# A minibinder for a pentatricopeptide repeat protein from Rotaria

The binder covers a largely helical surface on this target, a pentatricopeptide repeat-containing protein from Rotaria. Leucine, isoleucine and phenylalanine side chains form a nonpolar patch there, bordered by polar and charged residues.

Target sequence: MPEKLFDLLDKMVIEPDDVNLTFIFNACAQLNNGRAMKIGNKFLHEKLNQIQNNNIILNSATHMLMKFGDIRRAEHIFEMIKKKGIFSYSSMMKGYVENNMPENALDLFERMSLSPNDIIYIIIFNACSKLANERAITIGKKFESITKAV

Starting binder, 73 residues: SEERRYELQVEVFELLFQAMIIAGEKKNPEISKLYYEVIRKFPNVFVDEDASEEQLEEAIKALRKLLEEFKKI

Co-folded model of the target and the binder:
Amino acid sequence: MPEKLFDLLDKMVIEPDDVNLTFIFNACAQLNNGRAMKIGNKFLHEKLNQIQNNNIILNSATHMLMKFGDIRRAEHIFEMIKKKGIFSYSSMMKGYVENNMPENALDLFERMSLSPNDIIYIIIFNACSKLANERAITIGKKFESITKAV
Amino acid sequence: SEERRYELQVEVFELLFQAMIIAGEKKNPEISKLYYEVIRKFPNVFVDEDASEEQLEEAIKALRKLLEEFKKI
Repeated sequence: MPEKLFDLLDKMVIEPDDVNLTFIFNACAQLNNGRAMKIGNKFLHEKLNQIQNNNIILNSATHMLMKFGDIRRAEHIFEMIKKKGIFSYSSMMKGYVENNMPENALDLFERMSLSPNDIIYIIIFNACSKLANERAITIGKKFESITKAV
Repeated sequence: SEERRYELQVEVFELLFQAMIIAGEKKNPEISKLYYEVIRKFPNVFVDEDASEEQLEEAIKALRKLLEEFKKI
């Protein structure tokens, strides 16, 4: 079904601007199949030098790589982001949980200096439920006071 | 509904990339303006994985209309 979509991207001769490049990465992340991986990685490889100072695009690339399960490259791109925002952290943490690495999501949460939003707390709750250990119980007790306010 | 949501996502991006390619190839300010006006109406569809089926369907309608308008220019 998505072959027409990927044919369009393979044959694209125009140079996508920053906004369009973000859409390409997000499409590849959402479709998340072998051809999406080839096309998304191709654009990332070709544009890396051009995007290395653009946090919005780097966040989209990080999100895409985590959806692909390419944890090491996602971590590398994540470290390139100089002023990490809430989306930077939530993308990595959600990606860790989805890739069955809930401890890594908790590790990142504990290193995070920003005030978490509701989305991050939901992600951490999911990580804790997968672990079901003393660390998860301690974090879950902190969530109890926050979620009751909702 | 998971299968339908995926089908809608595929269609949204197919239409988006058709519009994106036309806007880039034509290099026409009117086409570019229309493209970005539609894109800005649906930020959560093109960026957010959690767009509802209703949001995806609205984006599809807007993109189809956009492509028809491109033919007139």

Helix 1 of the binder lies along target Leu5, Leu8, Phe23 and Ala27. Helix 2 meets target Asp17, Asn20 and Phe23, and the following loop reaches target His63 and Lys67. All structures and binding effects here are model predictions, so experiments might show something different. Each trial makes substitutions in the running best, which is initially the starting binder.

## The middle of helix 1 and its neighbours

Trial 1. What happens with tyrosine in place of binder Phe17, isoleucine in place of Met20 and valine in place of Phe46?

Result: Computed binding goes down sharply, and the variant has no reliable pose. In the starting binder, Phe17 sits among target Leu5, Leu9, Ile24 and Ala27, Met20 lies against target Asn20 and Phe23, and Phe46 also meets Phe23. A hydroxyl may be costly in the nonpolar surroundings of position 17, but any of the substitutions could contribute.

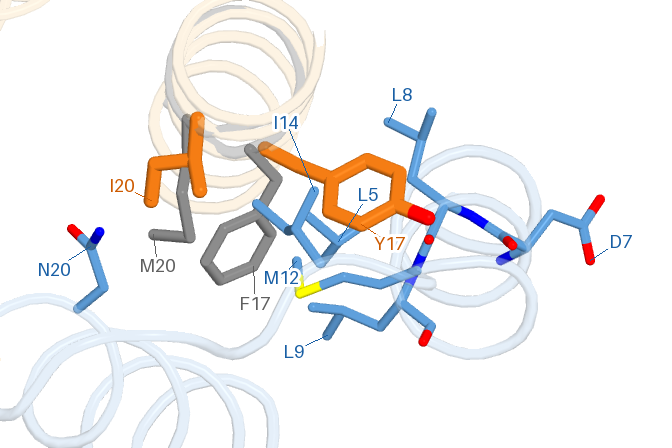
Binder Tyr17 and Ile20 are laid onto the earlier pose near target Leu5, Leu9 and Asn20, with old side chains gray, new ones orange and target residues blue. These views use one predicted model apiece and draw its polar contacts as dashes; a bond that most other predictions lack is treated as absent in the text.

Trial 2. How does the binder fare with histidine in place of Phe13, isoleucine in place of Glu25 and threonine in place of Val47?

Result: It is expected to be a much weaker binder, and cannot be placed with confidence. Phe13 rests on target Leu5, Ala27 and Gln30, where a smaller, more polar ring may fit poorly. Binder Glu25 meets target Ile14, while Val47 only grazes the target.

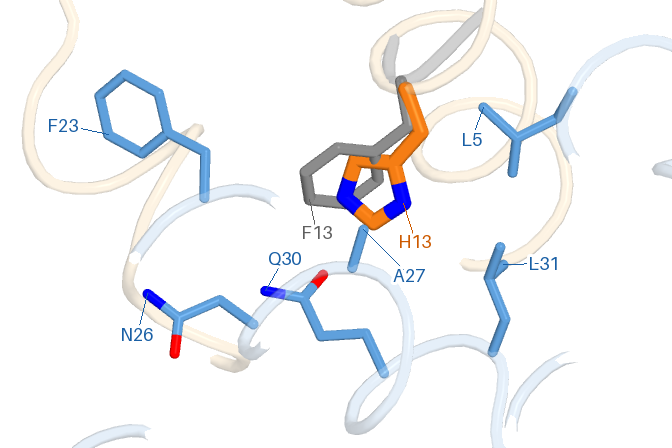
Binder His13 is laid onto the earlier pose beside target Leu5, Ala27 and Gln30.

Trial 3. What about tyrosine in place of binder Phe17, with isoleucine in place of Phe46?

Result: The pair is predicted to be very harmful, leaving the pose uncertain. This fits the idea that the hydroxyl lacks a partner among the target's leucines. However, both Tyr17 variants also replace Phe46 with a beta-branched residue, so the causes remain entangled.

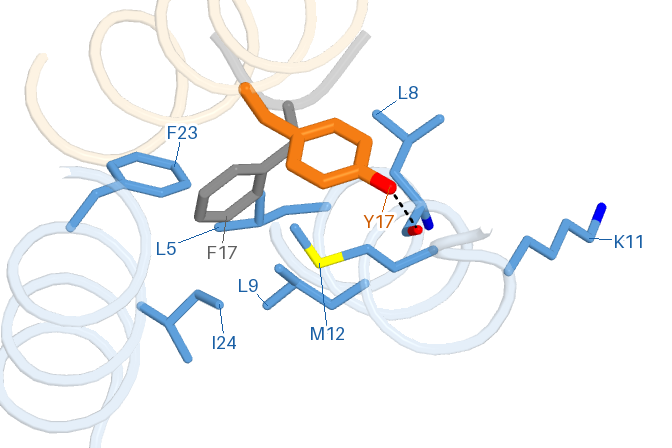
Binder Tyr17 is shown with target Leu5, Leu8, Leu9 and Ile24.

## The Gln30 edge and the Asn20 side

Trial 4. What comes of phenylalanine in place of binder Gln9, isoleucine in place of Glu14 and valine in place of Glu25?

Result: The variant is expected to be a stronger binder and becomes the running best, carrying all three substitutions forward. Phe9 trades a hydrogen bond to target Gln30 for packing against Ala27, Gln30 and Leu31. Binder Ile14 keeps the contacts with target Lys4 and Leu5 and adds Leu8, while Val25 only brushes target Val13 and Ile14. Binder Phe13 also shifts from target Gln30 toward Phe23. Broader nonpolar coverage probably explains the gain, though no substitution is isolated.

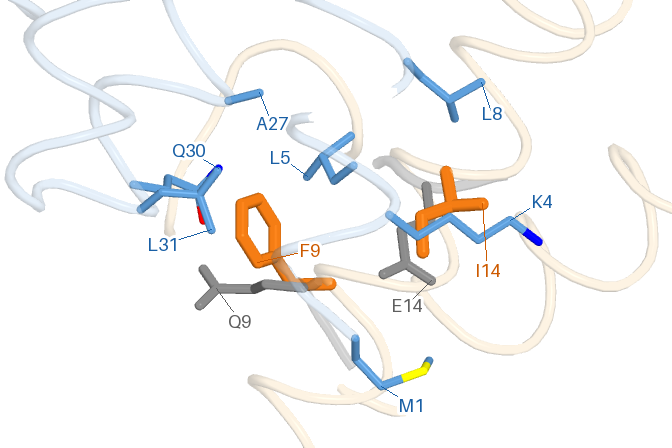
Binder Ile14 and Phe9 appear with target Lys4, Leu5, Leu8, Ala27, Gln30 and Leu31.

Trial 5. What follows from tyrosine in place of binder Phe9, leucine in place of Val10 and methionine in place of Phe46?

Result: Computed binding falls steeply, and no dependable pose emerges. The substitutions add a hydroxyl near target Ala27 and Leu31, enlarge the side chain against target Pro2, and remove a ring from target Phe23. Each could disturb the fit.

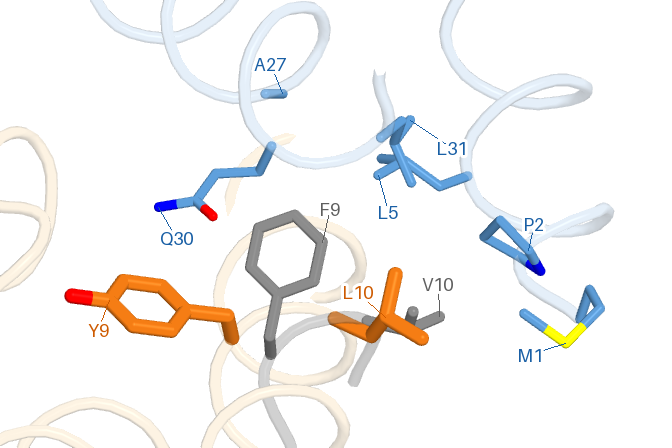
Binder Leu10 and Tyr9 are shown near target Pro2, Ala27 and Leu31.

Trial 6. How does tyrosine in place of binder Met20 work alongside leucine in place of Tyr35?

Result: This is predicted to be very harmful, with no trustworthy placement. Flexible Met20 fits among target Met12, Ile14, Asn20 and Phe23, where a rigid ring may be too bulky. Leucine also cannot make the hydrogen bond that binder Tyr35 forms with target Asn20.

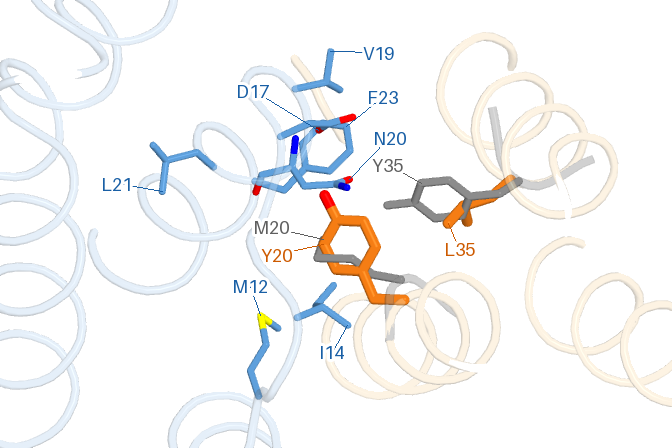
Binder Tyr20 and Leu35 are laid onto the earlier pose near target Met12, Asn20 and Phe23.

Trial 7. What does tyrosine in place of binder Phe9 do together with glutamate in place of Asp48?

Result: The variant is expected to be a far weaker binder, and its pose is unresolved. Asp48, in the loop, hardly reaches target Asn26 and Gln30, and glutamate keeps its charge. With trial 5, this casts suspicion on the Tyr9 hydroxyl, although it is never tested alone.

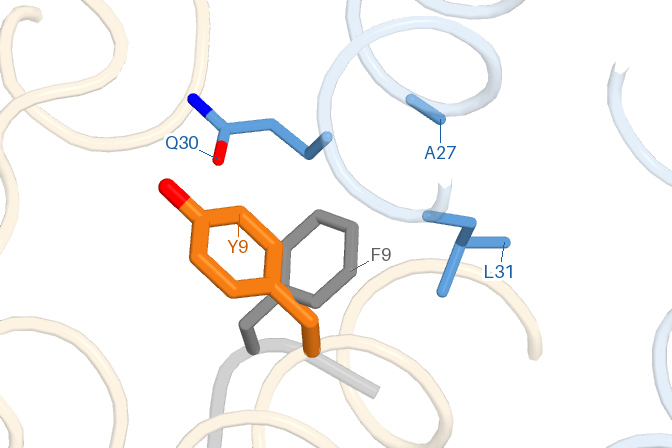
Binder Tyr9 is shown beside target Ala27, Gln30 and Leu31.

Trial 8. What is the effect of serine in place of binder Phe13 and methionine in place of Phe17?

Result: Computed binding goes down by a large margin. Ser13 keeps only target Leu5, and Met17 retains Leu5, Leu8, Leu9 and Ile24. Neither reaches target Phe23 or Ala27, which both rings cover in the running best. The smaller side chains probably leave the centre underfilled.

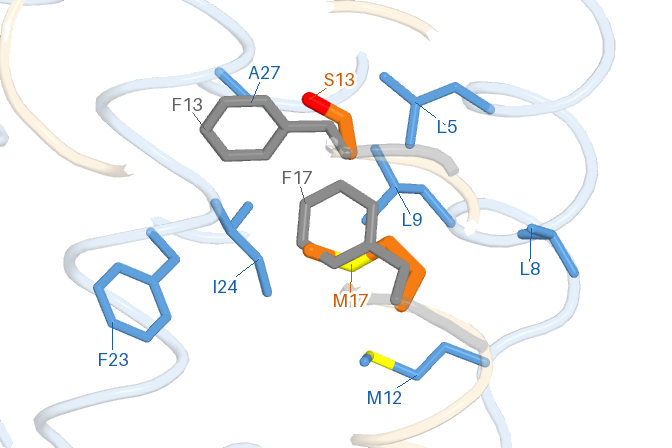
Binder Met17 and Ser13 appear with target Leu5, Phe23, Ile24 and Ala27.

Trial 9. What happens with arginine in place of binder Phe9, asparagine in place of Tyr36 and valine in place of Ile39?

Result: The combination is predicted to be harmful. Arg9 gives up the packing on target Ala27 and Leu31 and merely skims Gln30. Asn36 loses the tyrosine's contact with target Val19 and its hydrogen bonds to Asp17 and Asn20, presumably because it is too short. Val39 still meets target Phe23, so the other substitutions are the likelier causes.

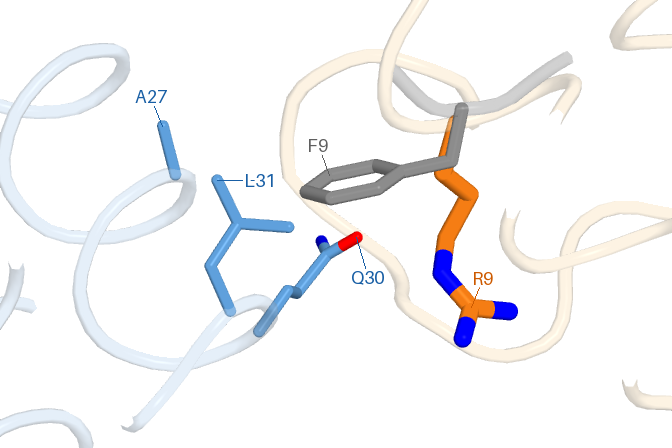
Binder Arg9 is shown with target Ala27, Gln30 and Leu31.

## Around target Lys4 and Phe23

Trial 10. How does the binder respond to glutamate in place of Gln18 and tyrosine in place of Pro43?

Result: Computed binding goes up, and both substitutions enter the new running best. Glu18 keeps the contact with target Leu8 and adds a salt bridge to Lys4. Tyr43 reaches target Phe23 from helix 2, where proline has no lasting contact. Either gain, or both, may outweigh the lost backbone hydrogen bond between binder Phe46 and target Asn26.

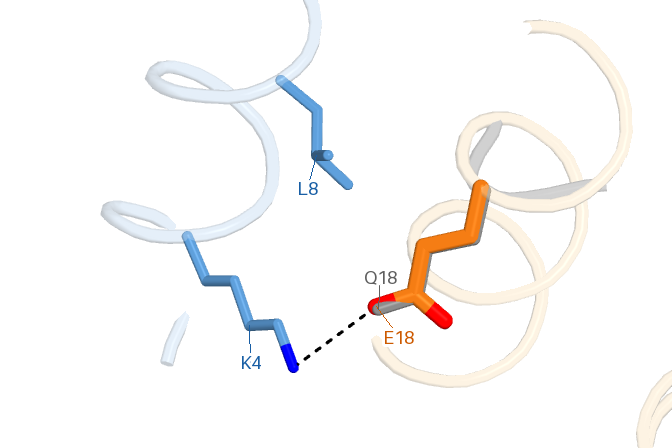
Binder Glu18 is shown beside target Lys4 and Leu8.

Trial 11. What about arginine in place of binder Tyr6, aspartate in place of Ser32 and threonine in place of Val47?

Result: These are predicted to be harmless but bring no clear gain, so the running best stays. Position 6 is marginal with either side chain, and position 32 makes no stable contact. Thr47, similar in shape to valine, still meets target Phe23, though the backbone hydrogen bond to Asn26 goes. This tolerance points toward the other substitutions in trial 2.

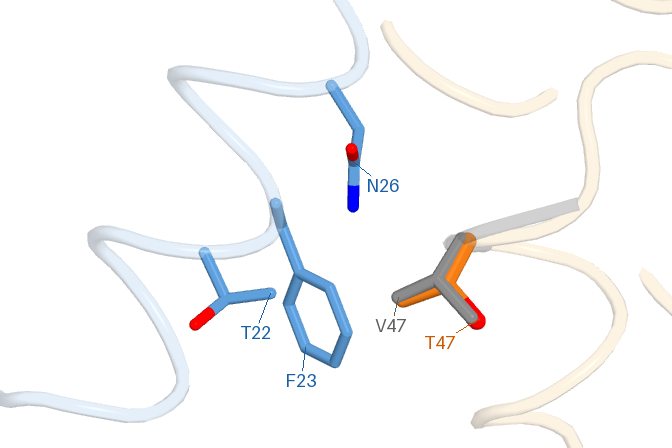
Binder Thr47 appears with target Thr22, Phe23 and Asn26.

Trial 12. What comes of leucine in place of binder Phe46 and proline in place of Glu53?

Result: Computed binding is essentially unchanged, and neither is kept. Leu46 preserves the packing against target Phe23, so a ring appears unnecessary here. Position 53, in helix 3, has no regular contact before or after.

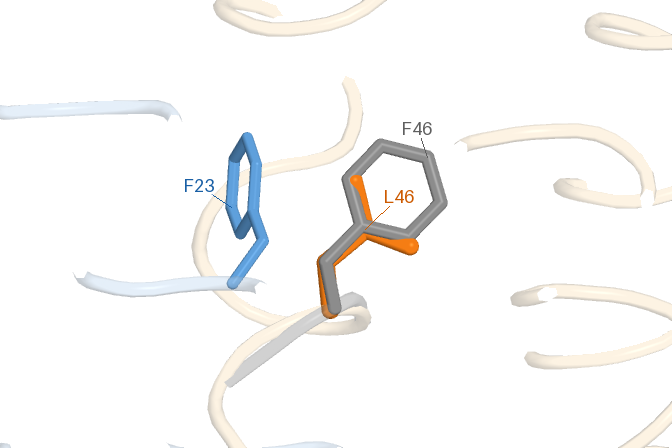
Binder Leu46 is shown against target Phe23.

## The nonpolar centre and its rim

Trial 13. What follows from isoleucine in place of binder Phe17 and valine in place of Phe46?

Result: The variant is expected to be a weaker binder. Ile17 holds target Leu5, Leu8 and Leu9 and picks up Met12, but loses Phe23, Ile24 and Ala27. Val46 still meets target Phe23. The likely lesson is that position 17 needs the ring's reach as well as its nonpolar character.

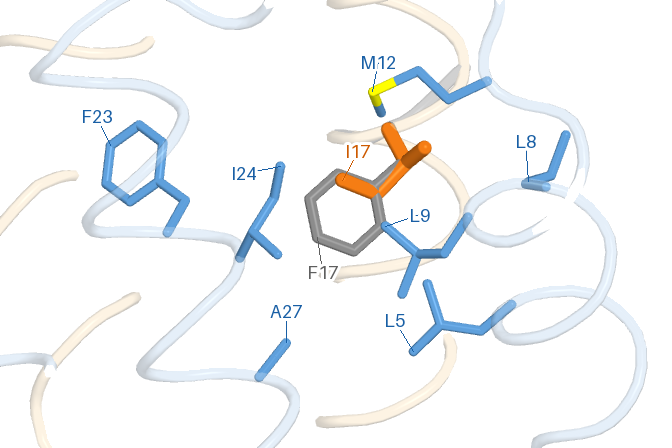
Binder Ile17 appears among target Leu5, Leu8, Leu9, Met12 and Phe23.

Trial 14. How does the binder fare with glutamine in place of Phe13, lysine in place of Gly24 and tryptophan in place of Phe46?

Result: Computed binding drops heavily. Gln13 keeps target Leu5 and Ala27 but loses Phe23, which Trp46 still touches. Lys24 gains packing on target Ile14 and a salt bridge to Asp17, yet binder Tyr35 loses target Asn20 and binder Ile21 loses target Met12. The new charge pair apparently cannot offset the disruption.

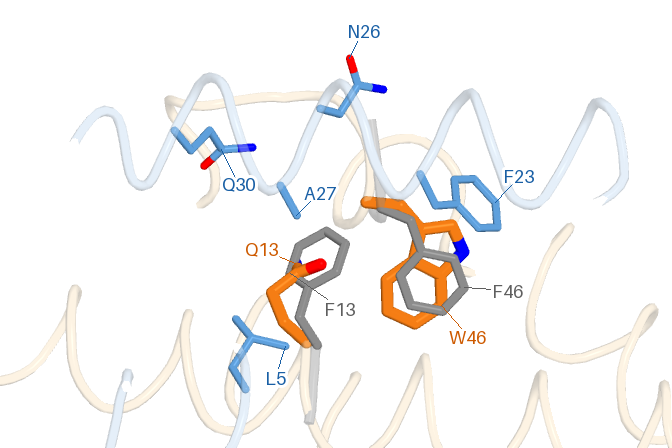
Binder Gln13 and Trp46 are shown with target Leu5, Phe23 and Ala27.

Trial 15. What is the effect of phenylalanine in place of binder Ile21, methionine in place of Val25 and methionine in place of Val47?

Result: The set is predicted to be harmful. Phe21 leaves target Leu8 and Met12 and only grazes Lys11, Val13 and Ile14, suggesting that the ring does not fit isoleucine's niche. That loss may outweigh the new contacts of Met25 with target Ile14 and of Met47 with target Thr22.

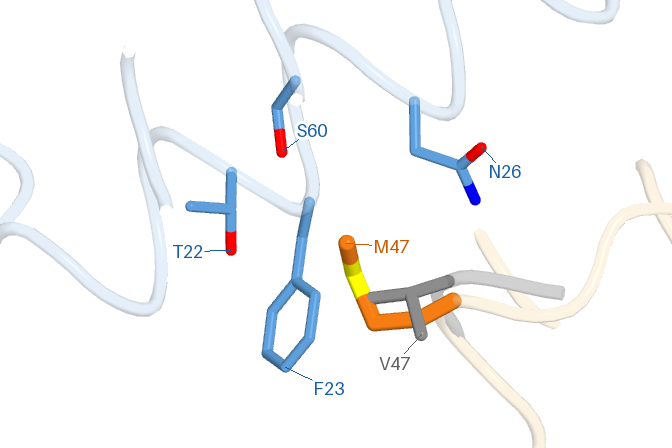
Binder Met47 is shown near target Thr22, Phe23 and Asn26.

Trial 16. What happens with arginine in place of binder Tyr6 and lysine in place of Glu30?

Result: Computed binding stays about level, and the running best is retained. Arg6 only brushes target Gln30 and Leu31, much as tyrosine does Pro2 and Leu31. Binder position 30 makes no lasting contact, which may be why reversing its charge is tolerated.

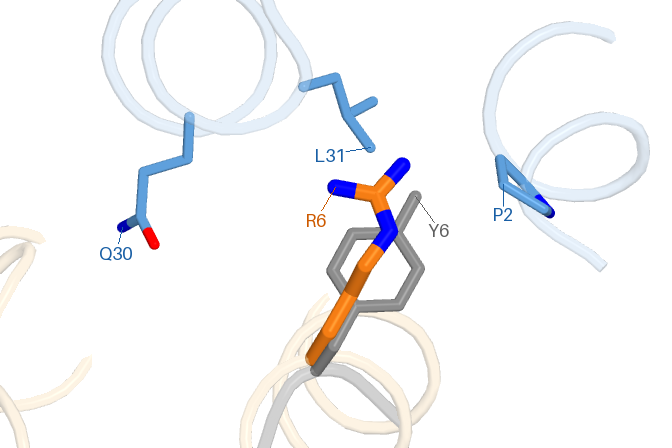
Binder Arg6 appears with target Pro2, Gln30 and Leu31.

Trial 17. What about alanine in place of binder Leu16, arginine in place of Met20 and threonine in place of Phe46?

Result: The variant is expected to be a much weaker binder, without a credible pose. Leu16 and Phe46 both cover target Phe23, and both shrink. Arginine also brings a charge to where methionine meets target Met12 and Asn20. These possible costs cannot be separated.

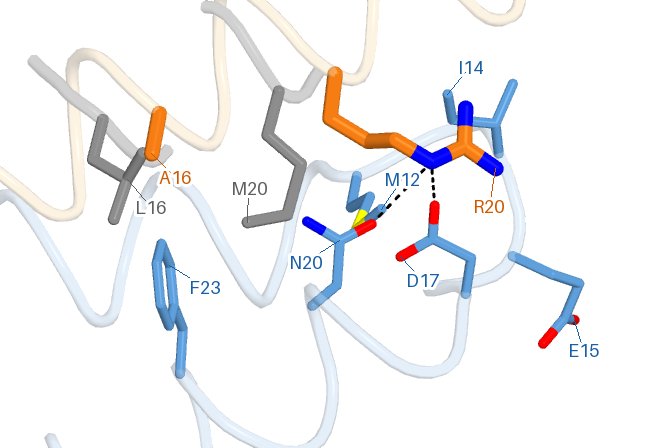
Binder Arg20 and Ala16 are shown near target Met12, Asn20 and Phe23.

Trial 18. What comes of histidine in place of binder Phe46 and valine in place of Glu49?

Result: The pair is predicted to be severely harmful, and the placement is uncertain. Despite lying near the like charge of target Glu98, binder Glu49 forms a hydrogen bond to target His63 and salt bridges to Lys67 and Lys94. Valine can make none of these, and histidine may also be too polar against target Phe23.

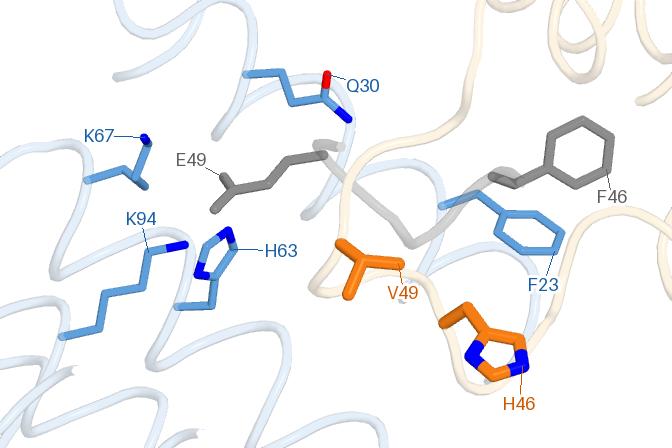
Binder Val49 and His46 are laid onto the earlier pose near target Phe23, His63, Lys67 and Lys94.

## The whole interface

The overall best is the design from trial 10, which differs from the start by Phe9, Ile14, Glu18, Val25 and Tyr43. It is expected to be a much stronger binder than the starting design, and its interface is modelled with confidence.

Final binder: SEERRYELFVEVFILLFEAMIIAGVKKNPEISKLYYEVIRKFYNVFVDEDASEEQLEEAIKALRKLLEEFKKI

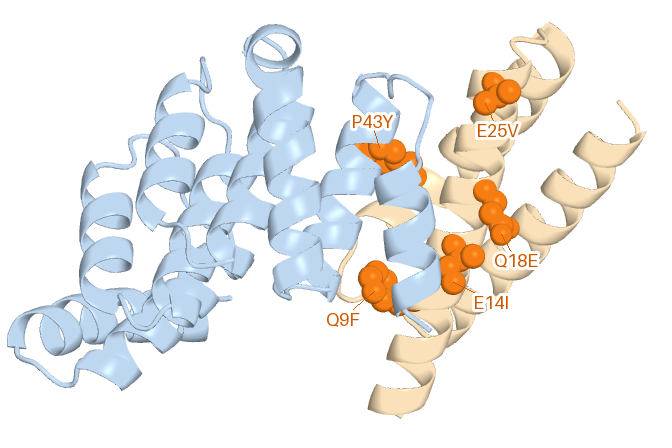
The final complex shows the target in pale blue and the binder in pale orange, with side chains that differ from the start as orange spheres.

The predictions favor a well-filled nonpolar centre, with phenylalanines at binder positions 13 and 17 spanning target Leu5, Phe23 and Ala27. Binder Phe9 extends this toward target Leu31, while binder Ile14, Met20 and Ile21 cover the stretch from target Lys4 to Met12. Target Phe23 is best surrounded by nonpolar or aromatic side chains at binder positions 16, 39, 43 and 46, with leucine acceptable at 46.

At the rim, the predictions favor matched polar partners: binder Glu18 for target Lys4, binder Tyr35 and Tyr36 for target Asn20 and Asp17, and binder Glu49 for target His63, Lys67 and Lys94. Binder positions 6, 30, 32 and 53 appear permissive.

Since substitutions are always tested in groups, the cautions are inferences. The predictions argue against smaller or more polar side chains at binder positions 13 and 17, a hydroxyl or charge at 9, a ring or charge at 20, a ring at 21, and removing the rim's polar partners.